Researcher: The site on this DUF4251 domain-containing protein from Dysgonomonas mixes greasy side chains, charged groups and exposed strand backbone. How does a 78-residue minibinder cover the first while giving the others polar partners?

The target sequence is MRTTLAILFVVLLLQNVSSQSKQQSTINNKNTNHLQYTMEGKSFNIKDSMTIDITVSITSPSIIYNFCSQKKNTQIQFKWEKMDQTEDIGTFKILNGYFIDMDKNIKNKKVSGKVIIKKINYKSHITRIIAVEGLYEINIKMPDKTQKTINGNFFYEGEYTISL

The starting binder is MDEKLYKKVEEYLNEDLKEGKSGALRETLEEGFEEVRKNDKPLKIELPHKDKELKVLVELSLDEDGNEKIKIHFGKKN

Structure prediction before any mutation:
Amino acid sequence: MRTTLAILFVVLLLQNVSSQSKQQSTINNKNTNHLQYTMEGKSFNIKDSMTIDITVSITSPSIIYNFCSQKKNTQIQFKWEKMDQTEDIGTFKILNGYFIDMDKNIKNKKVSGKVIIKKINYKSHITRIIAVEGLYEINIKMPDKTQKTINGNFFYEGEYTISL
Amino acid sequence: MDEKLYKKVEEYLNEDLKEGKSGALRETLEEGFEEVRKNDKPLKIELPHKDKELKVLVELSLDEDGNEKIKIHFGKKN
């Protein structure tokens, strides 16, 4: 997996954000658990109800990450697979994602796209907390049958599970 | 118990268990799976952790084909 462009993009964003971080009243906006996206020119930001689950195959080198943000009327979820012994950072294909927003009559259960993982740490035995940061691009079908591309970012820090 | 499953679980838990307790892990999991088979229900086990402020919960179950499955939850003890 080539991660050079994604790393450079993240570095540039972090540098710009660092210059803007002089505004002390917004210290934790970037590092707070969130799922952000833009759709039809509007920005959306979900800050609660997130989980990370990791599925590790015992018969193949497959590791599948599942990020899910779910509330009563919304579910946004994407999975990505990496091979064991490879880099955790990079660009990954989204597998069987969900994009459901009942208020907008959007119901997609086989979402495709990509996720760009900027940072992921979960093997530290000191804290036993996962931290993951990424960008994503997914394709969804709207109620009028047109196809739209959704772009966004996410950050999650917290408890996690590993399934074997 | 499935050897590949056990070795993966040991790999993820080796750093978390109290020193000298790795040998007991296999016995605990094997006894747990015997209980799962007897009761036909998943079983949750809390394992002792080196750090008393942390917990490791393990859920044992069988899938539809009878394969042993383990879910490990890492978190802080409440």

Modeller: The structures and outcomes here are all model predictions, untested by experiment. The binder's third strand pairs with the target strand ending at L164, while its first helix covers the target's V56, I58 and I162. Substitutions are always in the binder, and the partners they touch are in the target.

Researcher: What about Y12H+F74L? Helix residue Y12 touches V56 and I162 and hydrogen-bonds to R128's backbone, while strand residue F74 contacts R128, Y160 and I162.

Modeller: The pair is predicted to be severely damaging, leaving no reliable binding arrangement. Shrinking both aromatics probably uncovers the target's I162, though their effects cannot be separated.

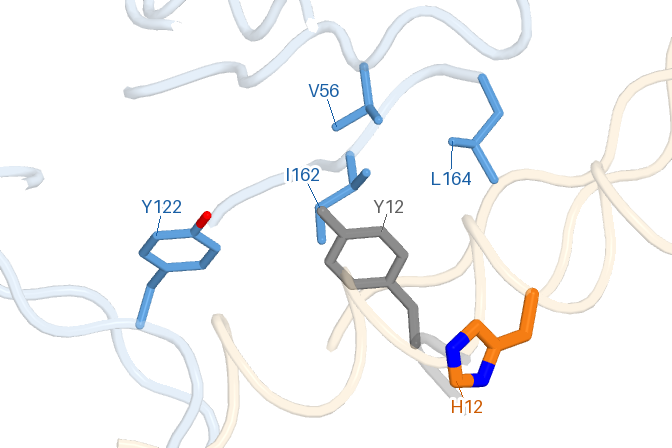
Y12H overlaid on the earlier pose near target V56 and I162, with the old side chain gray, the new orange and target residues blue. Each close-up shows one of several predicted models, with close polar atoms joined by dashes; the text follows the consensus of the predictions, so the two can differ.

Researcher: And K8I+D16E? On the helix, K8 lies against V56, I58 and L164, and D16 forms a salt bridge with R128.

Modeller: This is predicted to be tolerated, without gain, so the starting design stays. I8 still touches I58 and L164, apparently substituting for lysine's hydrocarbon stem. E16 only grazes S124, H125 and R128.

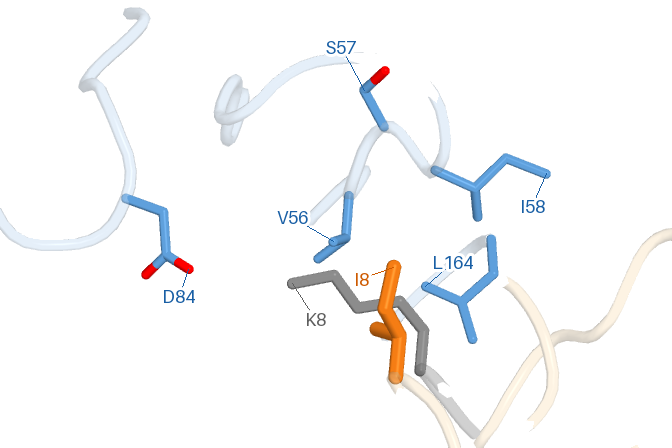
K8I beside target V56, I58 and L164.

Researcher: K71L+G75T alters the third strand, where K71 rests on T161 and G75 brushes E159.

Modeller: It is predicted to impair binding greatly, and the binder cannot be placed reliably. Losing a charge or adding a branched side chain might disturb the strand pairing, but the cause is unresolved.

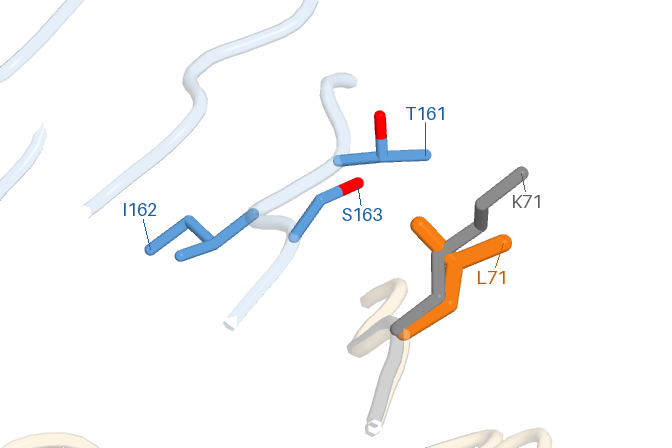
K71L overlaid on the earlier pose near target T161 and S163.

Researcher: In L5M+V9H, both original helix residues touch L164, and L5 also reaches I58.

Modeller: This is a far poorer predicted binder, with no dependable pose. Polar histidine plausibly suits that greasy patch badly, although methionine may contribute.

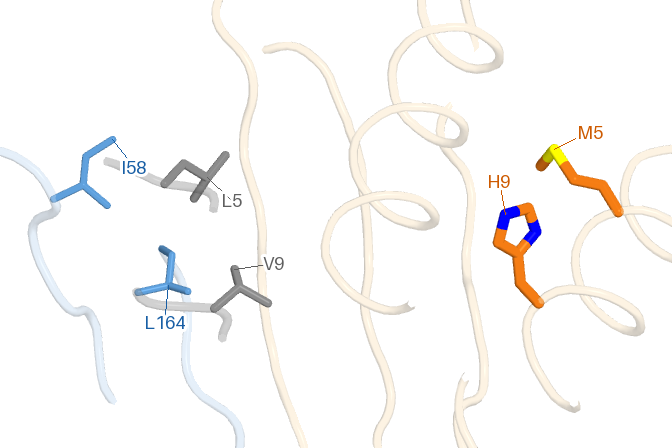
L5M+V9H overlaid on the earlier pose near target I58 and L164.

Researcher: What of K7E+N78D? Neither K7 in the helix nor N78 at the tail makes steady contact.

Modeller: It is predicted to improve binding and becomes the best design so far. Neither new residue holds the target, but the binder's L54 now meets R128. Added negative charge might help; the contacts offer little explanation.

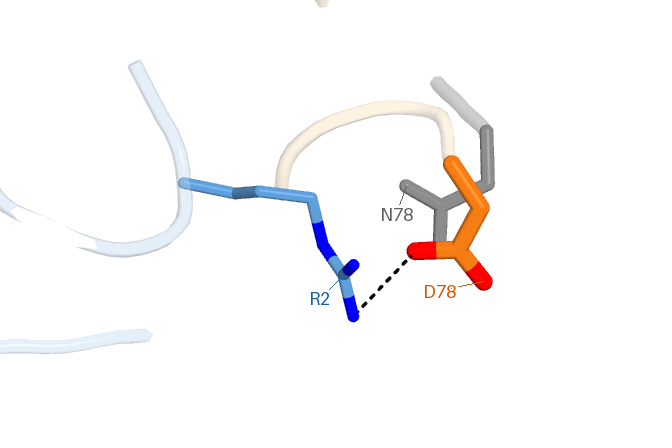
N78D with target R2.

Researcher: From that design comes L54F+I72E. Loop residue L54 touches R128, and strand residue I72 shares a backbone hydrogen bond with I162.

Modeller: Predicted binding weakens sharply, and no pose is convincing. Glutamate retains the backbone groups, but may put charge into a nonpolar environment. Phenylalanine's share is unknown.

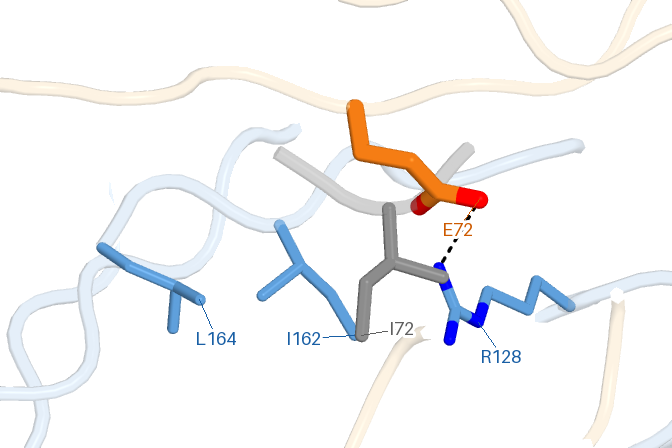
I72E near target R128, I162 and L164.

Researcher: D16Q+K76L changes R128's salt-bridge partner and strand residue K76, which makes a backbone hydrogen bond with E159.

Modeller: It is predicted to be highly damaging, with the placement uncertain. Neutralizing D16 could matter, since glutamate was tolerated, but leucine could also be responsible.

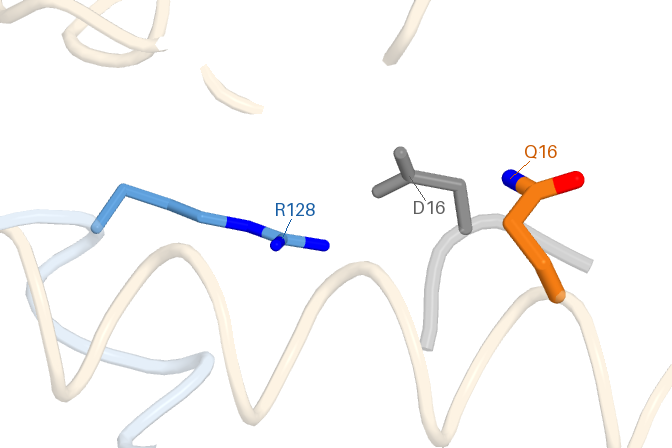
D16Q overlaid on the earlier pose near target R128.

Researcher: How does I70Y+F74L fare? I70 pairs with L164's backbone, and F74 pairs with Y160's while contacting R128, Y160 and I162.

Modeller: It is a much poorer predicted binder, lacking a credible pose. F74L has now featured in both variants that shrink this ring, suggesting the ring matters, though tyrosine might also crowd the strand.

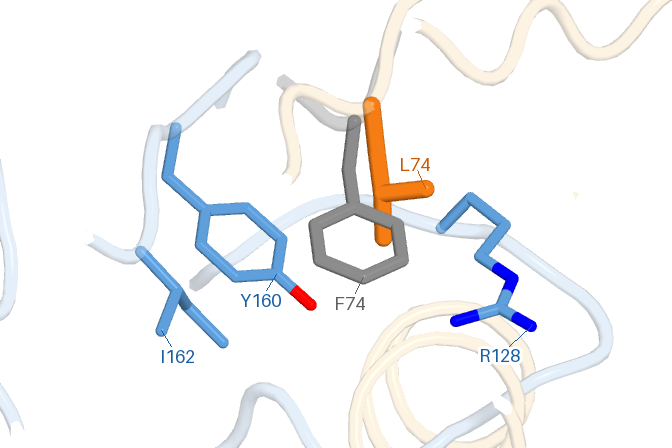
F74L overlaid on the earlier pose near target R128, Y160 and I162.

Researcher: Consider E15Q+L54K. Helix residue E15 leans on H125, and L54 on R128.

Modeller: This is predicted to weaken binding. Q15 has no steady partner and K54 merely skims T127. The binder's H73 and F74 lose hydrogen bonds to E159 and Y160, so the strand pairing seems to loosen.

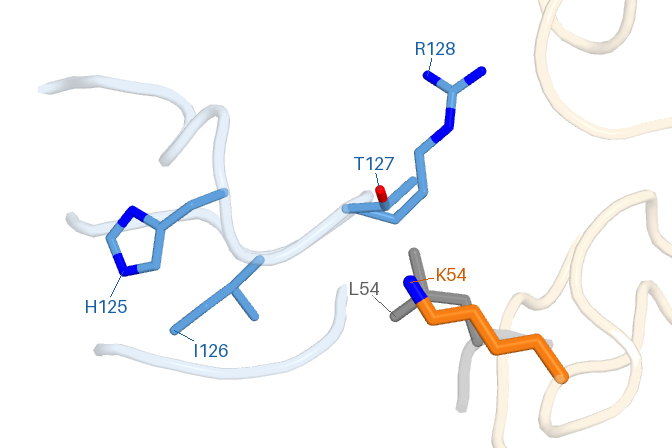
L54K near target H125, T127 and R128.

Researcher: And I72R+H73Y? I72 pairs with I162, while neighbouring H73 touches and hydrogen-bonds to E159.

Modeller: The combination is predicted to impair binding severely, without a trustworthy pose. Both charges at position 72 now accompany large losses, consistent with a need for a hydrophobic residue, though neither came alone.

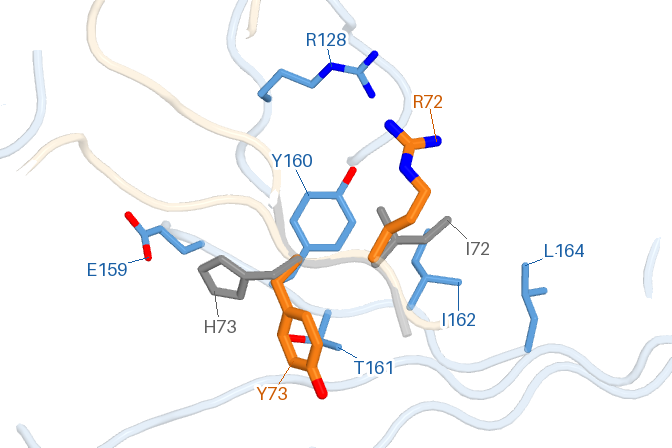
I72R+H73Y overlaid on the earlier pose near target E159, T161 and I162.

Researcher: I70L+F74R changes the residue paired with L164 and the ring against R128, Y160 and I162.

Modeller: It is predicted to be very damaging. L70 keeps its backbone bond, but R74 loses Y160 and I162 and sits close to the like-charged R128. Repulsion and lost hydrophobic cover are likely reasons.

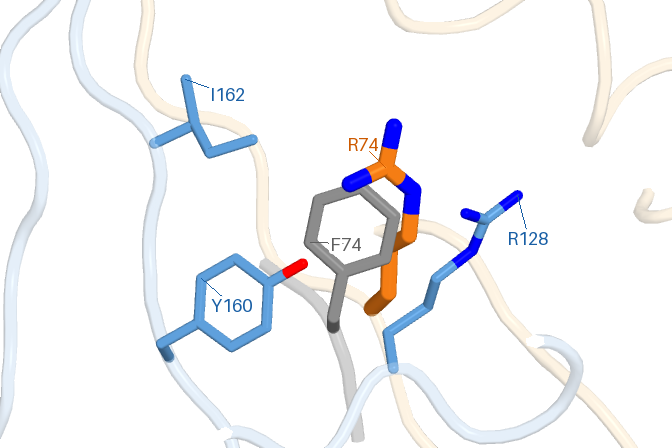
F74R near target R128, Y160 and I162.

Researcher: What about E19D+K76I? Loop residue E19 has no steady partner, and K76 has its backbone bond with E159.

Modeller: This is predicted to be advantageous and is carried forward. D19 stays free, while I76 keeps the bond and adds contact with I129, a plausible hydrophobic gain. The binder's D16 and F74 lose their hold on R128, so that salt bridge appears dispensable here.

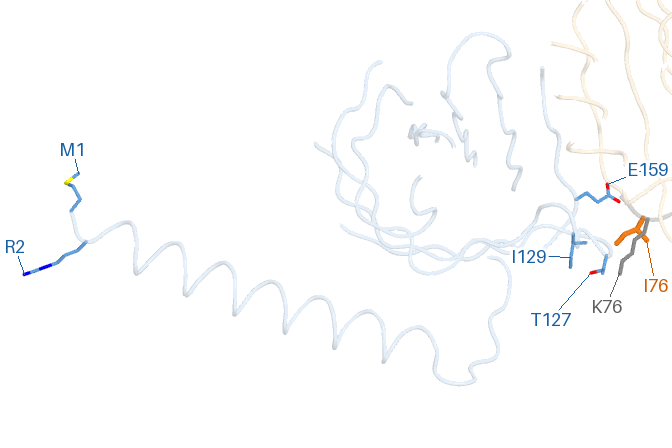
K76I near target T127, I129 and E159.

Researcher: On that background, take I70N+F74R. I70 still pairs with L164, and F74 pairs with Y160 and covers Y160 and I162.

Modeller: Predicted binding is far weaker, with no well-defined pose. Two polar replacements probably undermine the nonpolar packing along the strand.

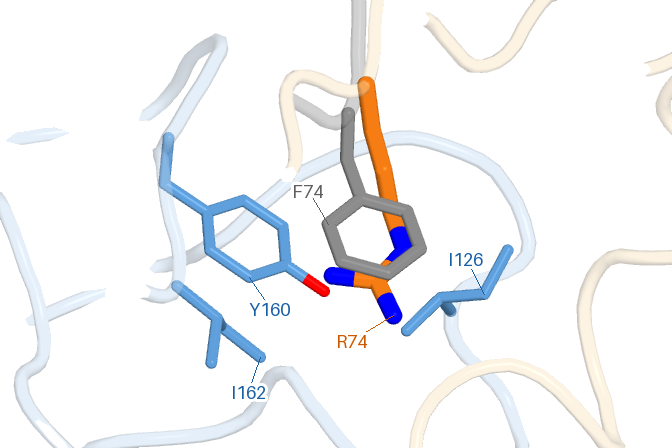
F74R overlaid on the earlier pose near target Y160 and I162.

Researcher: D51K+L54E changes a loop where D51 now forms a salt bridge with R128 and L54 touches it.

Modeller: It is predicted to be tolerated, but is not kept. K51 disengages, while E54 touches R128, perhaps replacing the lost negative charge. The binder's G75 gains a backbone bond to R128 as H73 and I76 each lose a hydrogen bond.

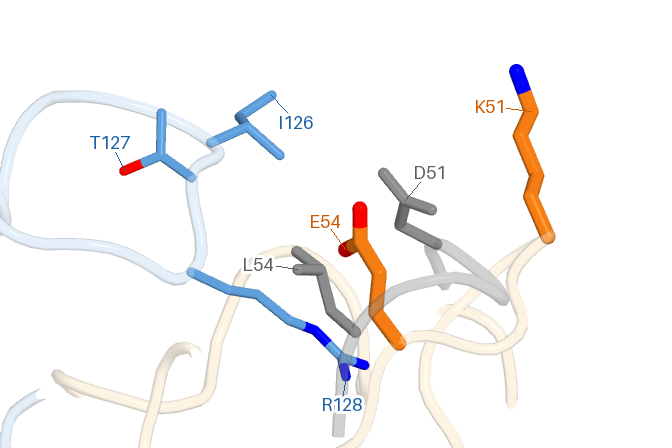
D51K+L54E near target I126, T127 and R128.

Researcher: And L54Y+F74I, with L54 against R128 and F74 against Y160 and I162?

Modeller: This is a poorer predicted binder. The pose shifts, with Y54 on I126 and T127, and I74 on R128. Position 74 loses its packing and backbone bond along the target strand, suggesting isoleucine cannot replace the ring.

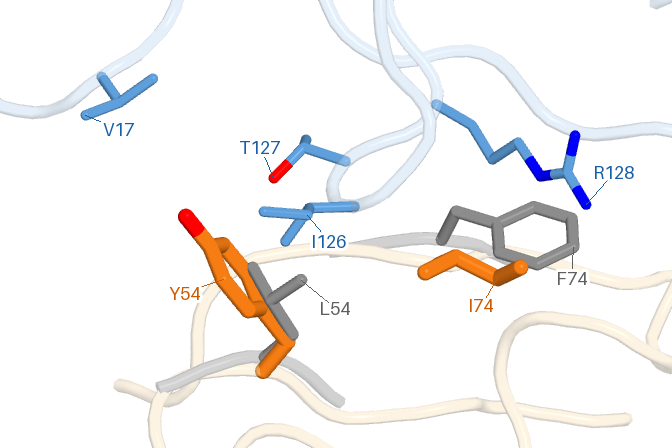
L54Y+F74I near target I126, T127 and R128, with the old binder overlaid on the new pose.

Researcher: L54R+I70V changes the loop contact with R128 and the residue paired with L164.

Modeller: It is predicted to strengthen binding and becomes the best design so far. In a shifted pose, R54 hydrogen-bonds to R128's backbone and touches I129, while V70 keeps its pairing. The binder's D16 regains its salt bridge and G75 bonds to R128, though H73 and I76 each lose a hydrogen bond. Arginine's reach and hydrogen-bond donors may help, but valine could share the credit.

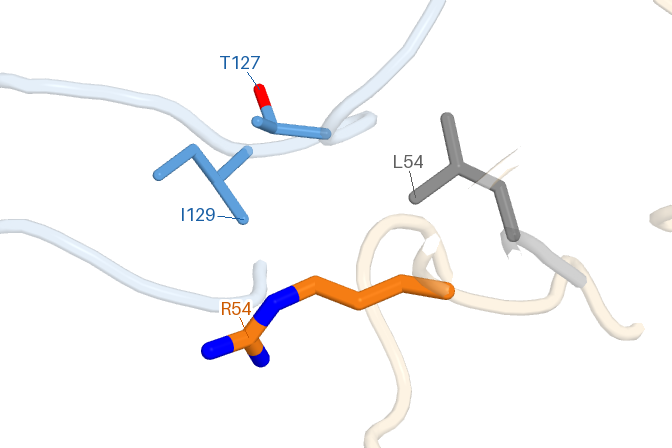
L54R near target T127 and I129, with the old binder overlaid on the new pose.

Researcher: What does E31D+G75L do? E31, in the second helix, has no steady partner, and G75 has that backbone bond with R128.

Modeller: Predicted binding is about unchanged, so neither substitution is kept. The pose shifts and D31 stays free. L75 trades R128 for E159, which the binder's I76 also engages as H73 lets go. These exchanges seem to cancel.

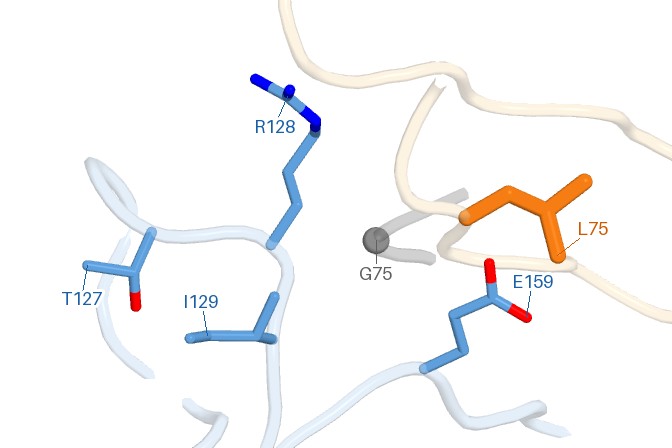
G75L near target R128, I129 and E159.

Researcher: Which design is best overall?

Modeller: The one carrying K7E+E19D+L54R+I70V+K76I+N78D, a far better predicted binder than the start, with a confidently modelled interface.

Its sequence is MDEKLYEKVEEYLNEDLKDGKSGALRETLEEGFEEVRKNDKPLKIELPHKDKERKVLVELSLDEDGNEKVKIHFGIKD

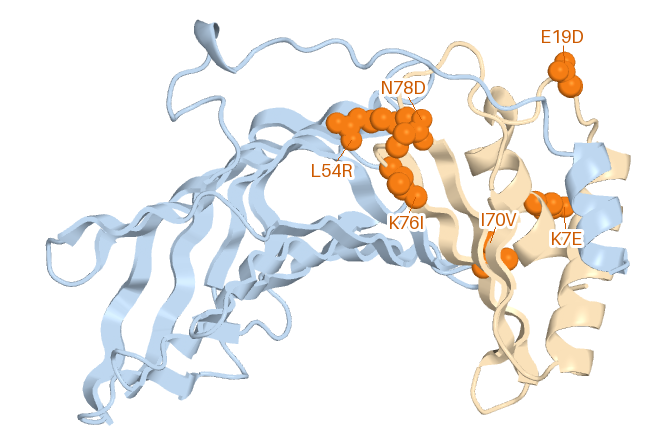
The final complex, with the target pale blue, the binder pale orange and side chains changed from the start as orange spheres.

Researcher: So what does this target want?

Modeller: The predictions favor backbone pairing from binder positions 70, 72 and 74 to target L164, I162 and Y160, with valine or isoleucine at 70, isoleucine at 72 and phenylalanine at 74. They favor the binder's L5, V9 and Y12 over the target's nonpolar V56, I58, I162 and L164, with H73 meeting target E159. Around target R128 and I129, they favor an acid at binder position 16, arginine at 54 and isoleucine at 76. They disfavor charge at 72 or 74, a smaller residue at 74, and histidine at 9 or 12. Because every substitution came paired, each preference remains an inference.